# Nanobody replacements against the flagellar chaperone FliS

The target was the flagellar secretion chaperone FliS from Oceanospirillum.

Target sequence: MRKALQQYQSVNLESDIESASPYRITQMLLEGCLRFMKQARFAIEKKDFEKKSHFISKSEAIVATLAASLDRDISPELSDNLARLYDFAIDRMISASLNMDIAALDEAIEIMTEIKTGWDAIPSDEIAKASAIRASKNV

Starting nanobody, numbered sequentially along the chain: QVQLQESGGGLVQAGGSLRLSCAASGSNSIFREEGWYRQAPGKQRELVAVIKILGKEYADSVKGRFTISRDNAKNTVYLQMDSLRPEDTAVYYCNAKDPKGGKKDYWGQGTQVTVSS

Predicted complex (target, then binder):
Amino acid sequence: MRKALQQYQSVNLESDIESASPYRITQMLLEGCLRFMKQARFAIEKKDFEKKSHFISKSEAIVATLAASLDRDISPELSDNLARLYDFAIDRMISASLNMDIAALDEAIEIMTEIKTGWDAIPSDEIAKASAIRASKNV
Amino acid sequence: QVQLQESGGGLVQAGGSLRLSCAASGSNSIFREEGWYRQAPGKQRELVAVIKILGKEYADSVKGRFTISRDNAKNTVYLQMDSLRPEDTAVYYCNAKDPKGGKKDYWGQGTQVTVSS
């Protein structure tokens, strides 16, 4: 979906990442978020409070970055919906951390999994179009 | 508890237009997917259009004629149906999927759409 690609065109993780596209940077953020949430889930099962807090904190930071990257002017409908879902995910992660609540964490994992699945499914020609438009703005 | 209420169905001539609405009550609900399904007499219920988190999907038979949209402030999903054909005659059902995985799908009671030739 072209509007989803446009929502994150400004995402940039510079220092240790070579010239990765906004699409690939966003994909890496989603992958990392899910990986950290699953590690937090395992830490909750093992009652490892230190690792649980560590991985939930990293997951929350990624979701906050994704939320801050939203551009409502591109698509108000899509942006508002994503913002609500990110807020929901953050709330569920906080509850999971406070209460060692795997069910709350699984709700957050489900939302982020759905977002990643949709992101991964964007056709390669749409990704190439977005990259070409972005490059042309670098006069 | 979430309840879905469809409206906007009715009788229309072929080539005409209708707009269906699905209002969700239970204001604390967030859905990962919302959409429209239809069931003609003697047929199975089939997908018409769905809003996923990052995109929209349409059945091939309605592409270019139907448009799904959402008003987040009103917690309402719309289906704009243009260039209606007699084969679009069916009961149209609103559906919403809970973000808590497969815990619960919510369905409306349906609204009849009849397209006369």

Every structure and outcome here came from prediction, and no affinity was measured.

## 1. I30M and L54N

I30M with L54N was predicted to be strongly detrimental to binding relative to the starting design. The binder's I30 (CDR1) had rested against target L85 and F88, while its L54 (CDR2) lay against target L82, I115, G118 and W119. The mutant could not be placed reliably. A polar amide probably suited that greasy patch poorly, though methionine may have contributed. Neither replacement was kept.

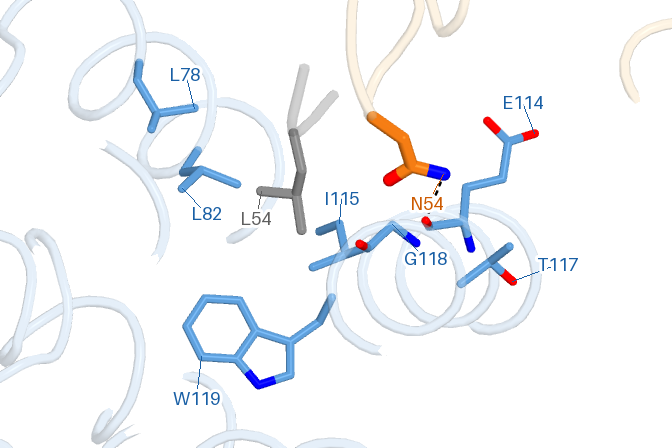
Binder L54N near target L82, I115, G118 and W119, with the old side chain gray, the new one orange and target residues blue. Dashes in these pictures mark polar contacts in a single prediction; the description keeps to bonds found in a majority of the models.

## 2. L54R

Swapped into the running best, L54R impaired predicted binding. Leucine's contacts with target L82, I115, G118 and W119 gave way to an uncertain docking position. This replacement came alone, and the likely problem was burying a charge among nonpolar residues. Leucine stayed.

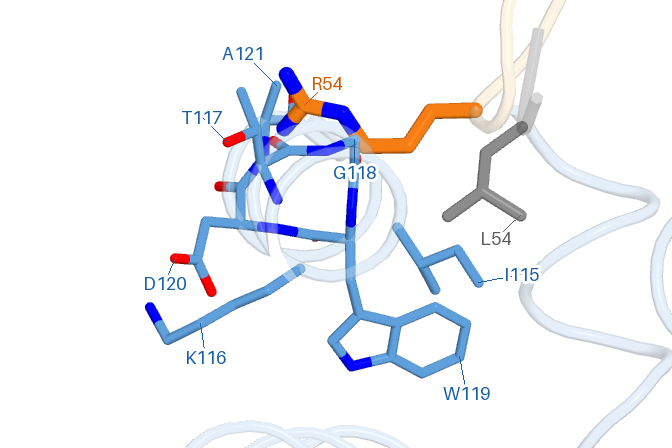
Binder L54R, laid onto the earlier design's pose, near target I115, G118, W119 and D120.

## 3. L54N and K56Y

The L54N and K56Y mutant was modelled to bind far less tightly than the running best. No dependable complex emerged, and it was dropped. The binder's K56 (CDR2) had only grazed target E77, so losing leucine's hydrophobic contacts again seemed the simpler explanation, although tyrosine could not be cleared.

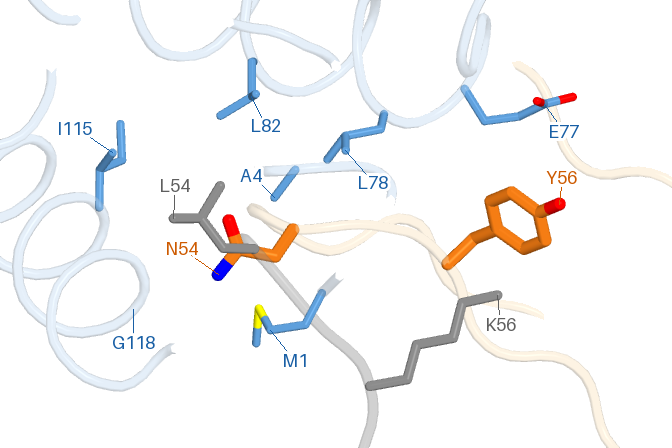
Binder L54N and K56Y with target E77, L78, L82, I115 and G118.

## 4. P99A and G101R

P99A with G101R, both in CDR3, improved predicted binding. Proline had touched target F88 and I111, and alanine retained only I111. Glycine had scarcely reached target E110, whereas arginine lay against it. A long, positive side chain plausibly suited this acidic stretch of helix, but the two effects were not separated. Both entered the running best.

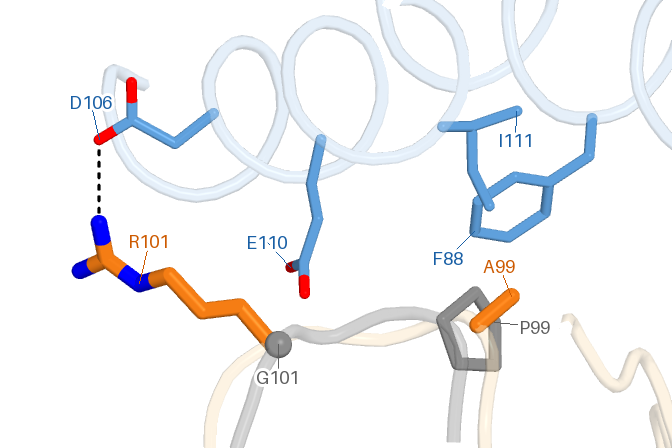
Binder P99A and G101R with target F88, D106, E110 and I111.

## 5. I30S and K56Y

I30S with K56Y was likely very detrimental to binding compared with the running best. By now, the binder's I30 leaned on target R84 and its K56 formed a salt bridge with target E77. Serine offered little nonpolar surface and tyrosine no positive charge, so either could explain why the mutant found no convincing pose. Both were discarded.

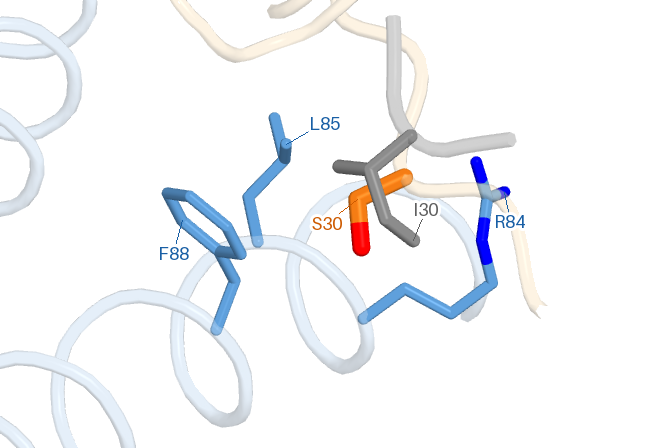
Binder I30S with target R84, L85 and F88.

## 6. L54V and R101G

Introduced together, L54V and R101G weakened predicted binding. Leucine had been touching target A4, L82, G118 and W119, and arginine target E110, but the mutant's placement was too uncertain to read contacts from. Valine may have been too short despite being hydrophobic, and glycine removed the side chain that reached E110. The running best stood.

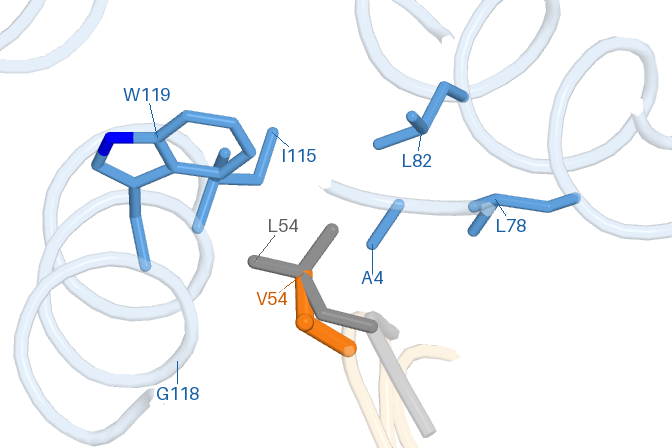
Binder L54V with target A4, L82, I115, G118 and W119.

## 7. I30V and L54F

The I30V and L54F mutant was expected to bind more tightly than the running best. Valine met target L85 and F88, where isoleucine had leaned on R84. Phenylalanine kept target L82, G118 and W119 and exchanged A4 for I115. Glycine's lack of a side chain at target position 118 may have left room for the ring. Both replacements were carried forward and shared the credit, despite a lost backbone hydrogen bond between binder S29 and target R84.

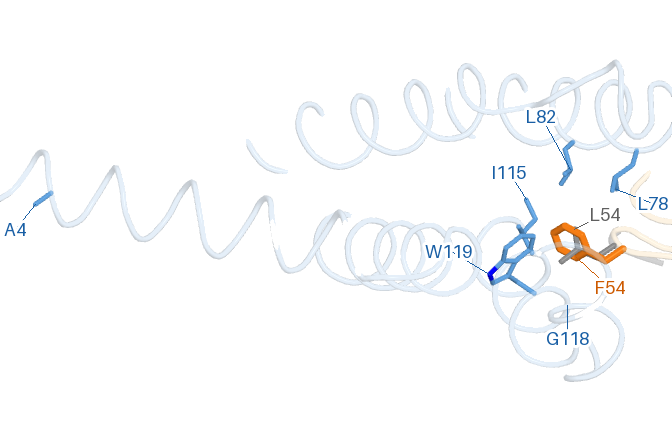
Binder L54F with target L82, I115, G118 and W119.

## 8. F54Y and K103I

F54Y with K103I strengthened predicted binding. Tyrosine retained target I115, G118 and W119, traded L82 for A4, and hydrogen-bonded to the backbone of I115. Binder position 103 (CDR3) made no lasting contact as either residue, while binder R32 (CDR1) newly met target I111. A ring with a hydrogen-bonding tip was the more visible explanation, though an indirect effect of isoleucine remained possible. The pair joined the running best.

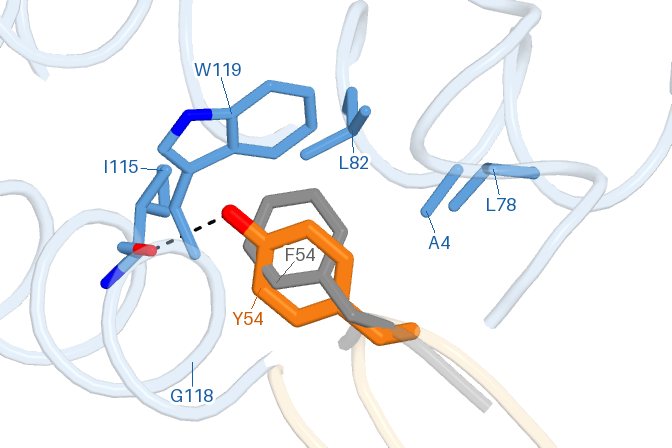
Binder F54Y with target A4, L82, I115, G118 and W119.

## 9. Y54F and K56R

Relative to the running best, Y54F with K56R was likely detrimental to binding. Arginine preserved the salt bridge to target E77. Phenylalanine kept tyrosine's neighbours and regained target L82, but lost the hydrogen bond to I115. That pointed to a useful hydroxyl, without ruling out a cost from arginine. Y54 and K56 stayed.

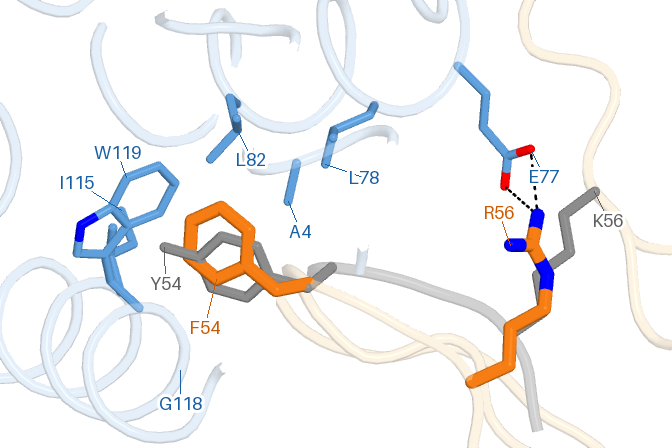
Binder Y54F and K56R with target E77, L82, I115, G118 and W119.

## 10. F31I and K52G

Placed in the running best, F31I and K52G sharply impaired predicted binding and were not kept. In CDR1, phenylalanine had brushed target R84 and L85, while isoleucine made a backbone hydrogen bond to R84. In CDR2, glycine lost lysine's backbone hydrogen bond to target N81, although binder I53 gained one. Binder R32 reached target E114, and framework N72 lost its hydrogen bond to target D80. These exchanges hardly explained so large a drop; perhaps the loops lost internal support.

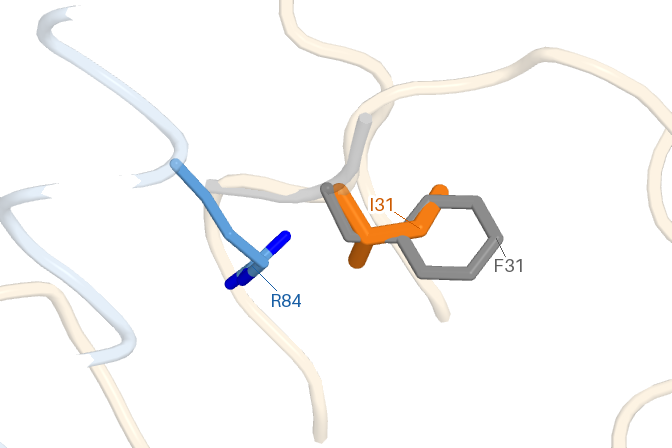
Binder F31I beside target R84.

## 11. R32Y and K100Q

The R32Y and K100Q mutant was computed to bind about as tightly as the running best. Tyrosine added target L85 and E114 to arginine's I111 contact. In CDR3, glutamine only skimmed target F88, whereas lysine had lain against F88 and E107.

The pose shifted, bringing binder I103 onto target F88 and binder N72 into a hydrogen bond with target E77. However, binder E33 approached the similarly charged target E114, and the binder lost V30's contact with F88, Y54's hydrogen bond and K56's salt bridge. Gains and losses apparently cancelled, and the running best stood.

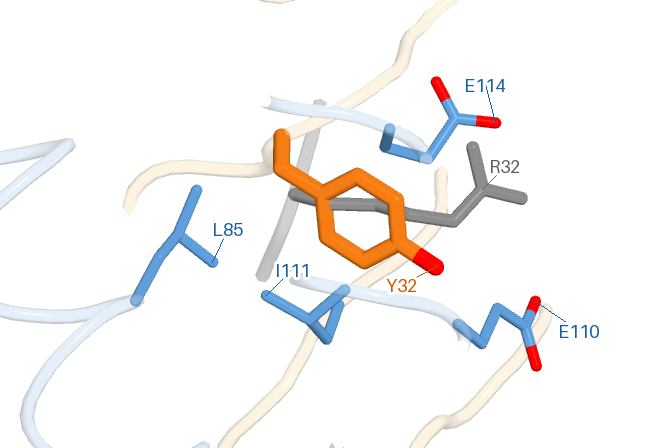
Binder R32Y with target L85, E110, I111 and E114.

## 12. I53D and Y54G

I53D with Y54G greatly weakened predicted binding, leaving no trustworthy pose. The binder's I53 had sat against target L85, E114 and I115. Aspartate would put a negative charge beside nonpolar residues and a glutamate, while glycine removed tyrosine's ring and hydroxyl. Either could have been costly, and neither was kept.

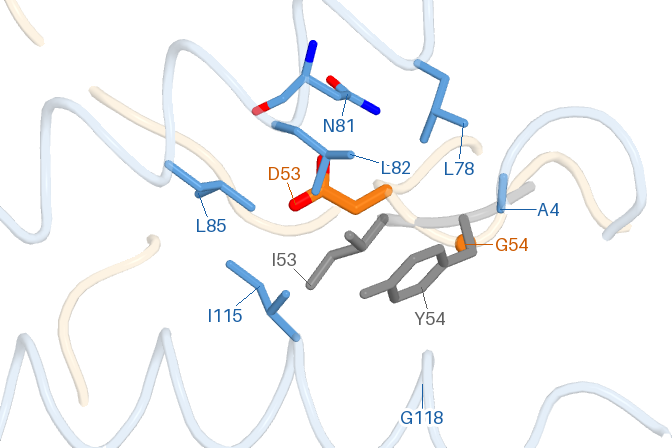
Binder I53D and Y54G, laid onto the earlier design's pose, with target L82, L85, I115 and G118.

## 13. Y54L and R101I

Y54L with R101I was likely about neutral for binding. Leucine touched target L82 but gave up both the packing and the hydrogen bond with I115. Arginine had been forming a salt bridge with target D106; isoleucine instead lay against D106 and E107, with a backbone hydrogen bond to E107. Those contacts may have offset the loss of tyrosine, suggesting that binder position 101 did not strictly need a charge. The running best was unchanged.

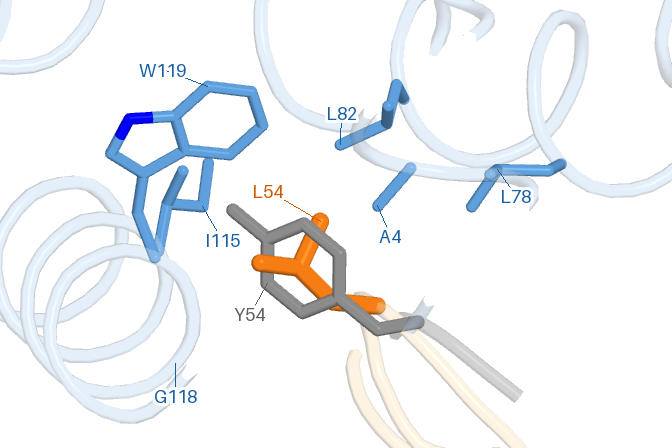
Binder Y54L with target A4, L82, I115, G118 and W119.

## 14. Y54L and I103L

Swapped in together, Y54L and I103L reduced predicted binding. Leucine at 54 touched target L82, G118 and W119 but lost A4 and I115, hydrogen bond included. Binder position 103 still had no persistent contact. Losing tyrosine was the likelier cause, even though binder R101 gained packing and a backbone hydrogen bond with target E107. Both replacements were dropped.

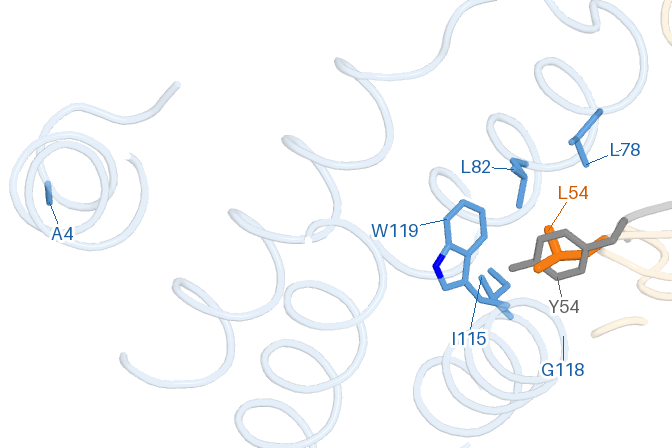
Binder Y54L with target L82, I115, G118 and W119.

## 15. G102T

The G102T mutant was predicted to bind more tightly than the running best, and it was kept. Neither residue at this CDR3 position touched the target consistently. Elsewhere, framework R70 gained a hydrogen bond to target N81, binder R101 met target E110, and binder I53 lost target I115. Threonine may have restricted the loop's flexibility, but direct contacts did not explain the gain.

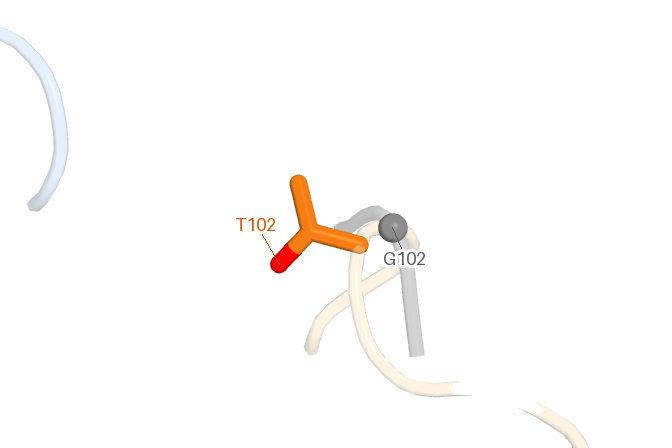
Binder G102T, with no target residue close enough to be drawn.

## What the predictions favored

The best design overall carried I30V, L54Y, P99A, G101R, G102T and K103I. It had a confidently modelled interface and far better predicted binding than the start.

Final sequence: QVQLQESGGGLVQAGGSLRLSCAASGSNSVFREEGWYRQAPGKQRELVAVIKIYGKEYADSVKGRFTISRDNAKNTVYLQMDSLRPEDTAVYYCNAKDAKRTIKDYWGQGTQVTVSS

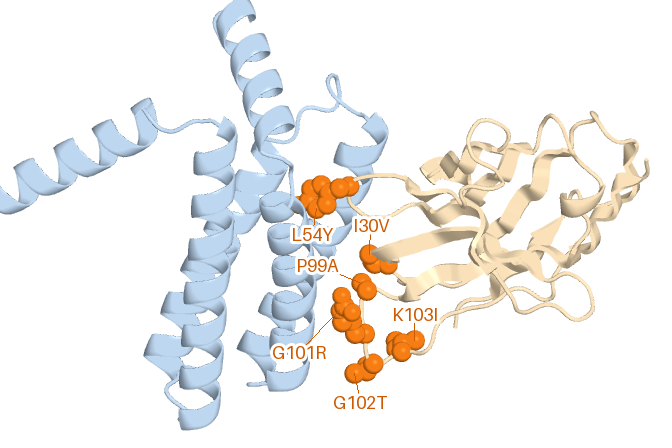
The whole final complex, with the target pale blue, the binder pale orange and side chains that differ from the start as orange spheres.

The predictions favored a hydrophobic CDR2 tip against the target's helices: I53 beside target L85, and an aromatic at 54 over target I115, G118 and W119. Tyrosine, which hydrogen-bonded to the I115 backbone, looked best. The binder's small nonpolar V30 and A99 met target F88, with A99 and R32 also covering target I111.

Around that core, the favored design paired binder K56 with target E77, laid K100 against target F88 and E107, and had R101 touching target E110 and salt-bridging E114. Framework R70 and N72 added hydrogen bonds to target D80, N81 and R84. Threonine at 102 appeared to help indirectly.

The predictions argued against arginine at 54 and, from paired replacements only, against asparagine, valine or glycine there. I53D, I30M, I30S, K56Y and the F31I and K52G combination also warranted caution, though none was tested alone.